# Side-chain replacements in a nanobody designed against a Haloferula rhodanese-like protein

The target was a rhodanese-like domain-containing protein from Haloferula, possibly a single domain of it.

Target sequence: MPADKLPDPASGFELSVKDVEALAPAIASGELCLVDCREQDEWDFNRITGATLVPLSSFAEAAEQVVNANKPTIVYCHHGIRSMRAASWLRSRGLEQSWSMRGGIDAWSDQIDSAVPKY

Starting nanobody (binder), numbered sequentially along the chain: QVQLVESGGGLVQAGGSLRLSCAASGITSSNVTMGWYRQAPGKERELVAGIDSSGSFTYYADSVKGRFTISRDNAKNTVYLQMNSLKPEDTAVYYCAADEVGLRGGFYWGQGTQVTVSS

In silico complex, binder last:
């Protein structure tokens, strides 16, 4: 699904895991950034294919490349709480096309890819 | 063992207010993001509000901005949701959630407290 099928950012901060699954080609092509804002130990355990780790603990510094790339960006974490903070921060820095994936990698494991282990 | 115990739900007239409390026990991490979710019949559980471990960073679903306020008292290990200008659409079971950051941290749910807003 092309990145131009994204919803209006003004309509909300969240996308469902099904919405993100449909955007896999845009993630793979680099049209859309998929950001994991969890910490390194969580990333070492599991991840979503195509994601880049940008830990929330150092987000203000580590996310400058995300802001500068100025691409539509989806952020996820474990269950979706932390990634709401990350998406909000990105929008405050001018990256208006930023969303959080509802339910995080936990929902992804349940609904999209059961091979991703839960913790 | 971690327990999250919600209180403060009930029946209230539209336009009224309620304050939910969530008392947490057994959490050993100092880096815990807390949040309130809600689930109306036939709908997915949705994040309503979140607050970081310091209490300084809050975020809200668009449907509740300006009406709901999340806060926390770390000395009491308690998070609150002040709900003002309630609407029938706010009727749901409200769940407290705790996200202990990191692979060793868990994600915990409370049992939920019913909020019913009558017209």
């Amino acid at each position: 699904m092309p990145a131009d099928k994204l919803p209006d950012p003004a309509s909300g901060f969240e996308l469902s895991v099904k919405d993100v699954e449909a955007l896999a080609p845009a993630i793979a092509s680099g049209e859309l950034c998929l950001v994991d804002c969890r910490e390194q130990d969580e990333w070492d355990f599991n991840r979503i294919t195509g994601a880049t780790l940008v830990p929330l603990s150092s987000f203000a510094e580590a996310a400058e490349q995300v802001v500068n790339a100025n691409k539509p960006t989806i952020v996820y974490c474990h269950h979706g709480i932390r990634s709401m903070r990350a998406a909000s921060w990105l929008r405050s820095r001018g990256l208006e096309q930023s969303w959080s994936m509802r339910g995080g990698i936990d929902a992804w494991s349940d609904q999209i890819d059961s091979a991703v282990p839960k913790y | 063992q971690v327990q999250l115990v919600e209180s403060g739900g009930g029946l209230v007239q539209a336009g009224g207010s309620l304050r939910l409390s969530c008392a947490a026990s057994g959490i050993t991490s100092s880096n815990v993001t807390m949040g309130w979710y809600r689930q109306a019949p036939g709908k997915e559980r949705e994040l309503v509000a979140g607050i970081d471990s310091s209490g300084s960073f809050t975020y809200y679903a668009d449907s509740v901005k300006g009406r709901f306020t999340i806060s926390r008292d770390n000395a009491k290990n308690t998070v609150y949701l002040q709900m003002n200008s309630l609407k029938p659409e706010d009727t749901a079971v409200y769940y407290c959630a705790a996200d202990e950051v990191g692979l060793r941290g868990g994600f915990y749910w409370g049992q939920g407290t019913q909020v019913t807003v009558s017209s």

All structures and effects on binding described here were predictions, and none was measured.

## Round 1

D52->T + L103->R reduced predicted binding. In the binder's CDR2, T52 still touched target R85 but lacked the aspartate's salt bridge, a likely cost. In CDR3, R103 kept the leucine's backbone hydrogen bond to target D41 and its contacts with D41, F45 and Y119, and also reached E42.

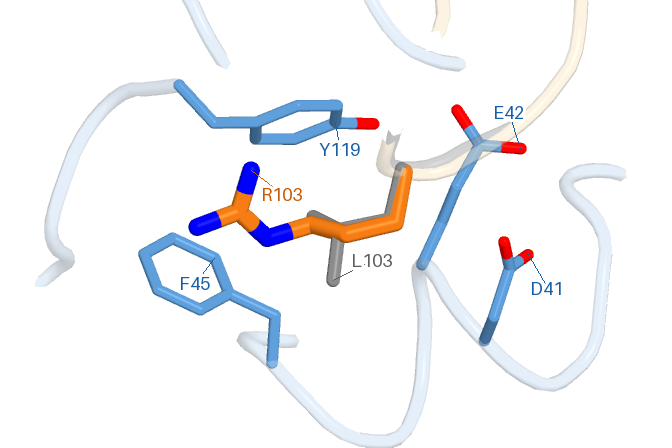
Binder L103->R beside target D41, E42, F45 and Y119, with the old side chain gray, the new one orange and target residues blue. Throughout, dashed lines are the polar contacts of just the one model drawn; only those that persist from model to model count as bonds in the text.

## Round 2

With Y59->L + F107->Q, computed binding went down sharply. L59 in CDR2 met target M84, as the tyrosine had. In CDR3, F107 had rested against target H79 and I81, whereas Q107 retained only H79. Binder framework residue L47 also lost I81, suggesting poorer burial of that hydrophobic side chain.

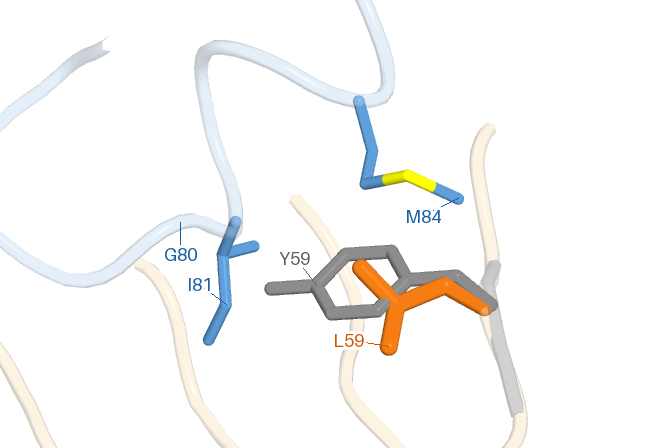
Y59->L near target G80, I81 and M84, with the old binder superimposed on the new pose.

## Round 3

Y59->K + L103->I was predicted to be very damaging. K59 kept target M84 and added F13, while I103 preserved the leucine's contacts. Binder framework residue E44 lost its salt bridge to target R102. Placing a charge beside nonpolar residues may have been unfavorable, but the contacts did not clearly explain so large a decline.

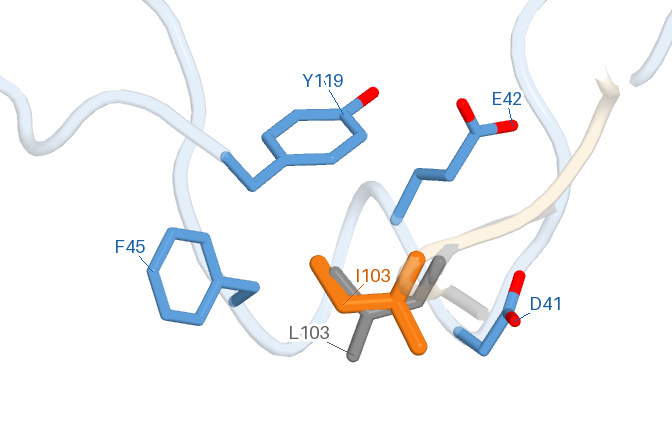
L103->I beside target D41, E42, F45 and Y119.

## Round 4

Predicted affinity decreased with Y59->G + V101->L. G59 only grazed target M84, and CDR3 residue L101 traded the valine's contact with target R82 for marginal approaches to E39, S57 and R82. Binder L47 lost M84, and E44 exchanged its salt bridge for a hydrogen bond to target Q111. New contacts from binder Y37 to target H79 and binder F57 to M84 apparently did not compensate.

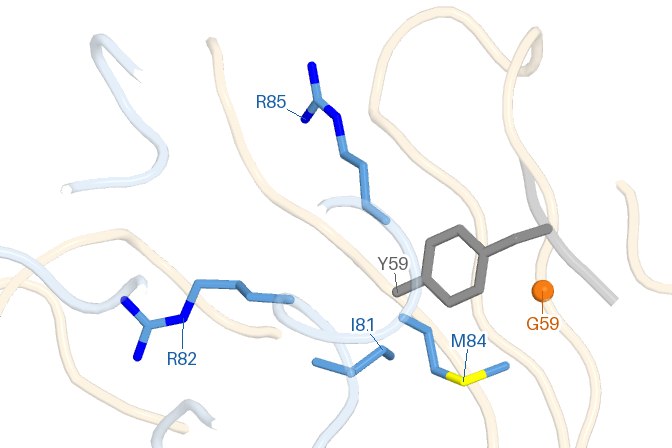
Y59->G near target I81, R82, M84 and R85.

## Round 5

The G102->Y + F107->H variant was predicted to bind much more weakly, and it could not be placed reliably on the target. Binder G102 had lain just within reach of target D41, E42, R82 and Y119. A tyrosine might have crowded that space or strained CDR3, and histidine was a more polar partner for target I81.

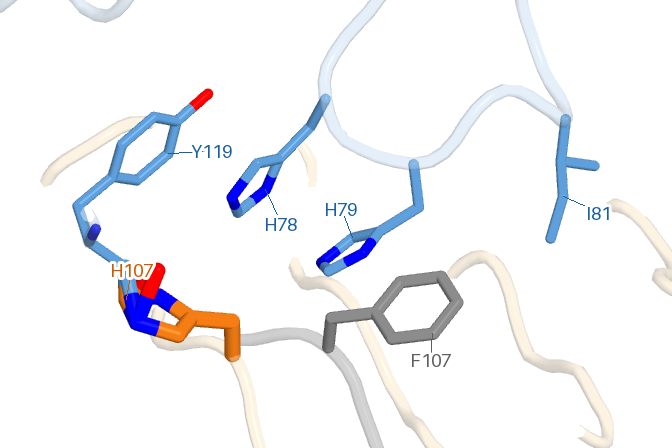
F107->H near target H78, H79, I81 and Y119.

## Round 6

F57->Y + L103->Q was predicted to be tolerated, with little change, and the parent sequence was retained. Y57 in CDR2 lay against target R85 as the phenylalanine had. Q103 kept the leucine's contacts and added target E42. Because the hydrogen bond to target D41 came from the binder backbone, it plausibly survived a range of side chains.

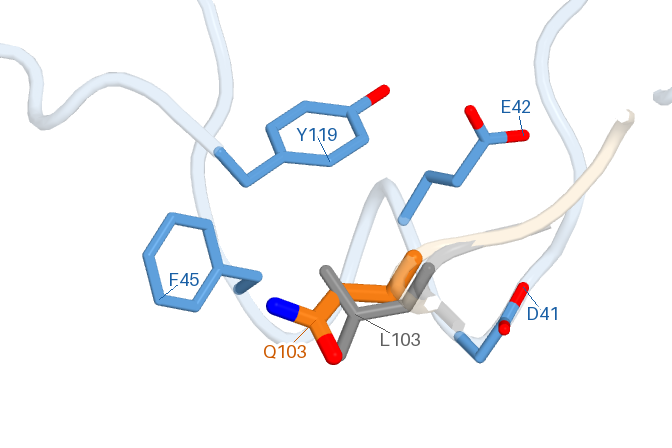
L103->Q beside target D41, E42, F45 and Y119.

## Round 7

Predicted binding was greatly reduced by G35->M + F107->Q. Unlike the glycine, which scarcely reached target I81, M35 in CDR1 contacted both I81 and R85. Q107 kept target H79 and I81 and hydrogen-bonded to H79. However, the binder shifted, separating its E44, L47 and Y59 from target R102, I81 and M84, respectively. The added bulk may have displaced it.

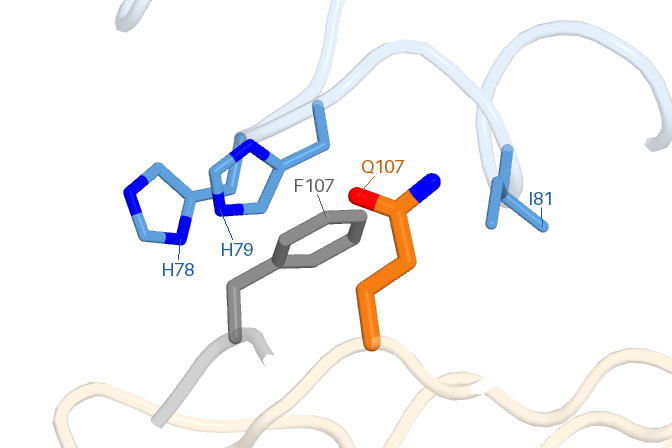
F107->Q near target H78, H79 and I81.

## Round 8

G102->I + F107->N caused a large decrease in predicted affinity. No dependable binding position emerged, so new contacts could not be assigned. As in round 5, the pair enlarged a CDR3 glycine and made the residue facing target H79 and I81 more polar, and either change could have been responsible.

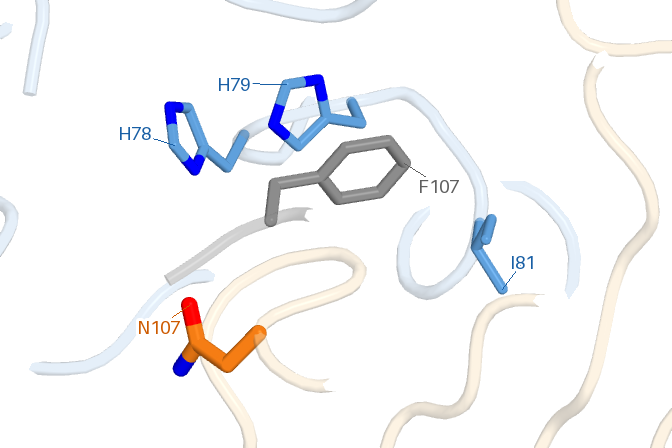
F107->N near target H78, H79 and I81.

## Round 9

After T33->V + V101->N, predicted binding was essentially unchanged, and neither replacement was kept. V33 in CDR1 touched target I81 like the similarly shaped threonine, and N101 replaced nonpolar contact with target R82 by a hydrogen bond. Binder D99, the G102 backbone and W109 gained interactions with target R82, E42 and H79, respectively, perhaps offsetting the loss of the binder's E44 salt bridge.

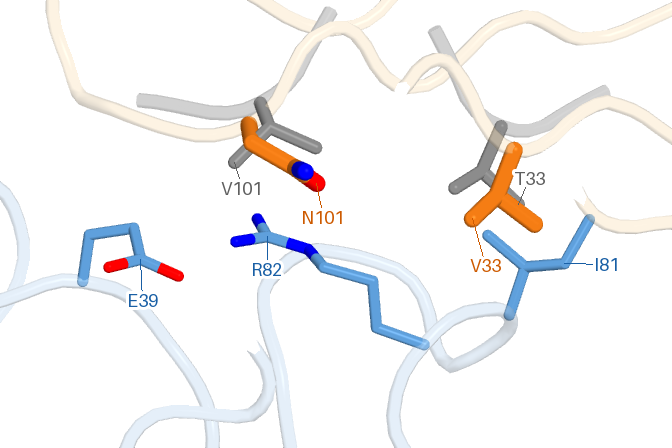
T33->V + V101->N near target E39, I81 and R82.

## Round 10

Computed binding fell steeply with L103->R + F107->S. R103 kept the backbone hydrogen bond and its contacts with target F45 and Y119, but no longer lay against D41. S107 retained target H79 without I81. The binder shifted: its Y37 and A97 made new interactions with I81 and its D99 with target R82, while L47 lost I81 and V101 lost R82. Serine was probably too small to substitute for the ring.

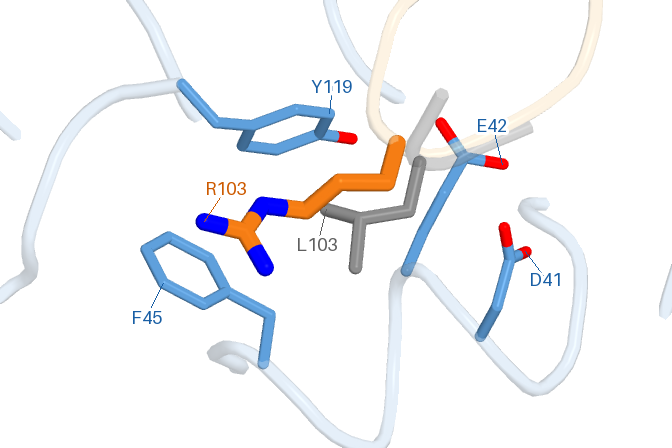
L103->R beside target D41, E42, F45 and Y119.

## Round 11

G35->D + L103->M was predicted to be strongly damaging. M103 preserved the leucine's contacts and added target E42, while D35 put a carboxylate against hydrophobic target I81. The binder moved, its T33 and L47 left I81, and its D52 salt bridge to target R85 broke. Together with round 7, this suggested little room at binder position 35.

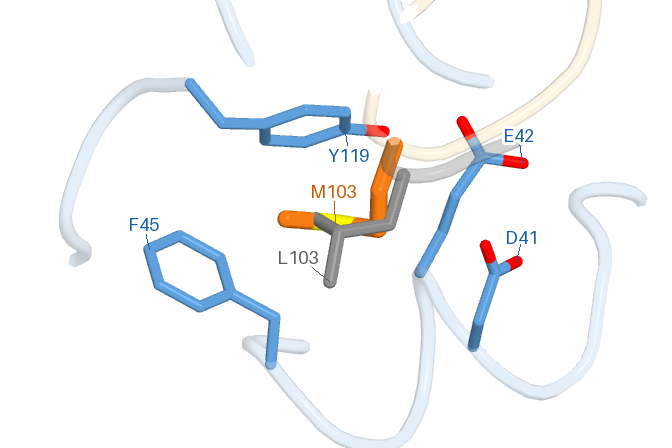
L103->M beside target D41, E42, F45 and Y119.

## Round 12

F57->D + L103->R improved predicted binding, and this variant became the parent sequence. D57 kept the phenylalanine's contact with target R85 and added a salt bridge. R103 again extended the leucine's contacts to target E42, placing a positive charge near acidic residues, though without a salt bridge. Charge complementarity was a plausible explanation, but neither replacement was tested alone.

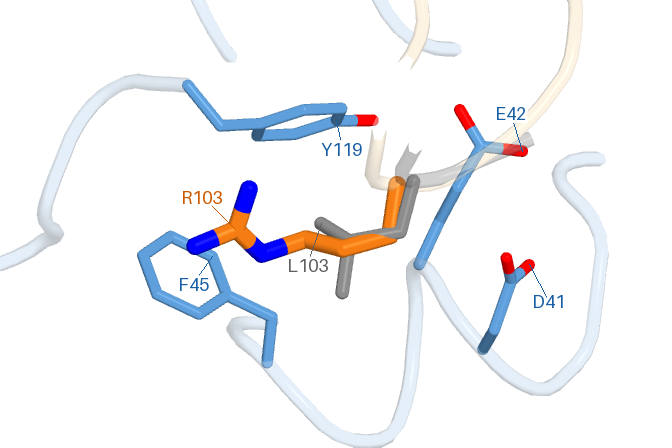
L103->R beside target D41, E42, F45 and Y119.

## Round 13

With D57->N + R103->L, the binder was predicted to bind more weakly than the new parent sequence. N57 still touched target R85 but offered a neutral hydrogen bond in place of the salt bridge, and L103 gave up target E42. Removing both charges was consistent with an electrostatic contribution, without showing which mattered more.

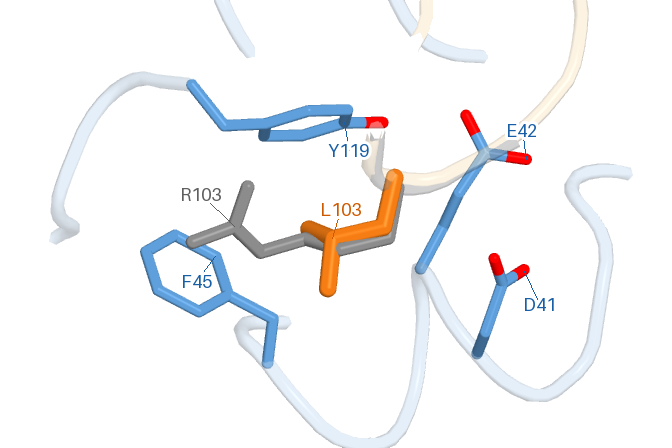
R103->L beside target D41, E42, F45 and Y119.

## Round 14

G50->L + F107->L lowered predicted affinity. L107 kept target H79 and I81, and L50 in CDR2 contacted target I81 and R85, whereas the glycine had only skirted I81. Binder T33 gained a hydrogen bond to R85 and D99 reached I81, but T33 and L47 lost I81 and Y59 lost R85. Filling this space seemed to displace existing contacts.

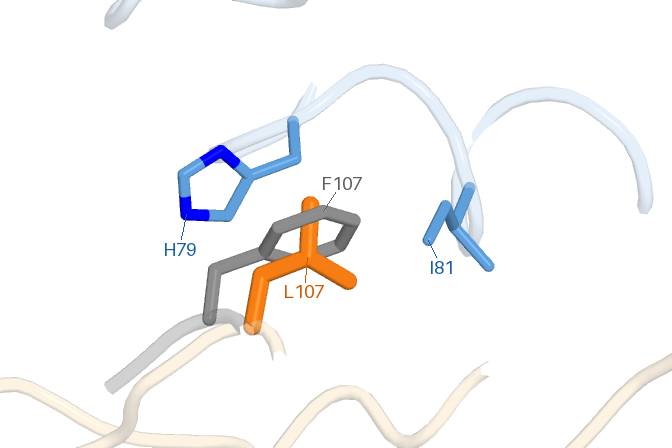
F107->L beside target H79 and I81.

## Round 15

Computed binding went down with G35->R + A97->V. Both original residues had lain at the fringe of target I81. The binder adopted a different pose, in which R35 formed a salt bridge with target E14 but approached the like-charged target R102, and V97 in CDR3 made no consistent contact. The original arrangement probably could not accommodate the larger side chains.

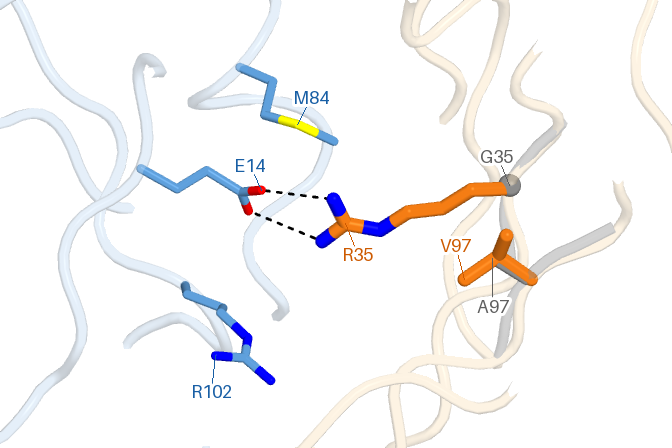
G35->R + A97->V with target E14, M84 and R102, the old binder superimposed on the new pose.

## Round 16

T33->R + Y59->M was predicted to be advantageous and was carried into the parent sequence. T33 had been touching target I81 and R82; the longer R33 kept both and reached L56. M59 retained the tyrosine's contacts with target M84 and R85 but not S88, and binder E44 settled more closely against target R102. Arginine's reach and methionine's flexibility may both have helped, though their effects were not separated.

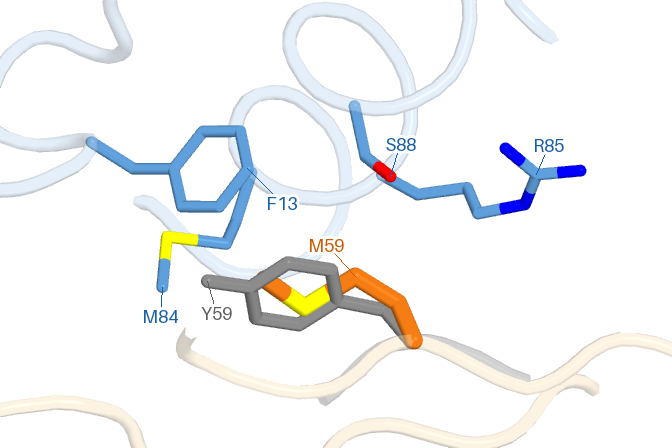
Y59->M near target F13, M84, R85 and S88.

## Round 17

Predicted binding was severely reduced by M59->V + D99->S, which left the binder's placement uncertain. Valine shortened the side chain that had met target M84 and R85, and serine removed the CDR3 carboxylate that had formed a salt bridge with target R82. Either loss could have contributed.

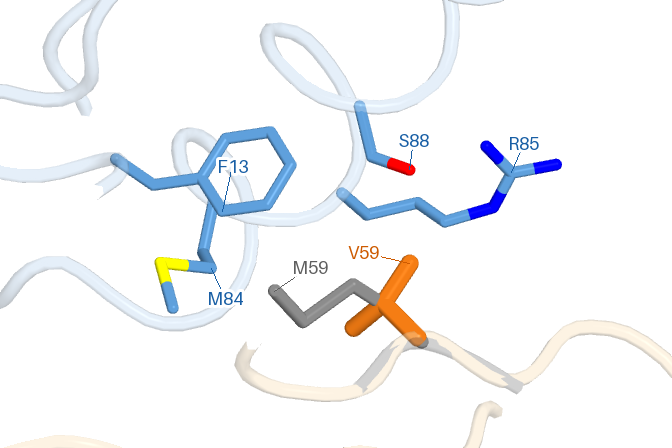
M59->V near target F13, M84, R85 and S88, with the variant superimposed on the earlier design's pose.

## Final design and target preferences

The best design came from round 16 and carried T33->R + F57->D + Y59->M + L103->R. It was predicted to bind much more tightly than the starting nanobody, with a confidently modelled interface.

Final sequence: QVQLVESGGGLVQAGGSLRLSCAASGITSSNVRMGWYRQAPGKERELVAGIDSSGSDTMYADSVKGRFTISRDNAKNTVYLQMNSLKPEDTAVYYCAADEVGRRGGFYWGQGTQVTVSS

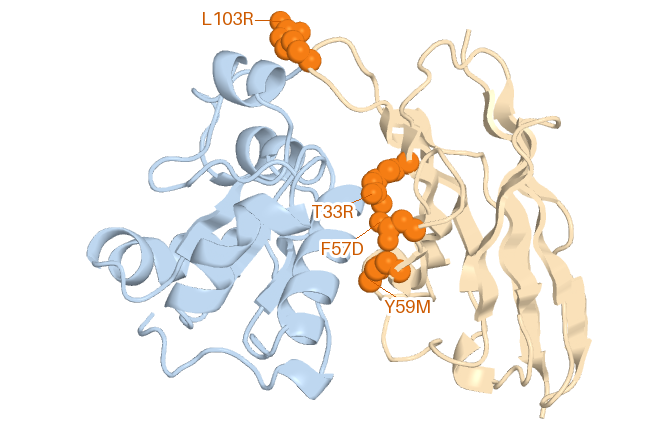
The final complex, with the target pale blue, the binder pale orange and side chains differing from the start as orange spheres.

The predictions favored nonpolar cover for target I81 and M84, surrounded by complementary charges. Binder R33, Y37, L47 and F107 enclosed I81, with R33 extending to target L56 and F107 to H79, while binder L47 and M59 covered M84. Acidic binder residues met the target's arginines: D57 with R85, D99 with R82 and E44 with R102. Binder position 101 accepted valine or asparagine beside R82. Position 103 supplied a backbone hydrogen bond to target D41 and a side chain against F45 and Y119, with arginine favored in combination with D57.

The predictions argued against replacing binder F107, especially with polar residues, and against enlarging G35, G50 or G102. Removing the acid at binder position 52, 57 or 99, or placing glycine, valine, leucine or lysine at 59, also accompanied weaker computed binding. Because every replacement was made in a pair, these preferences for individual positions remained inferences.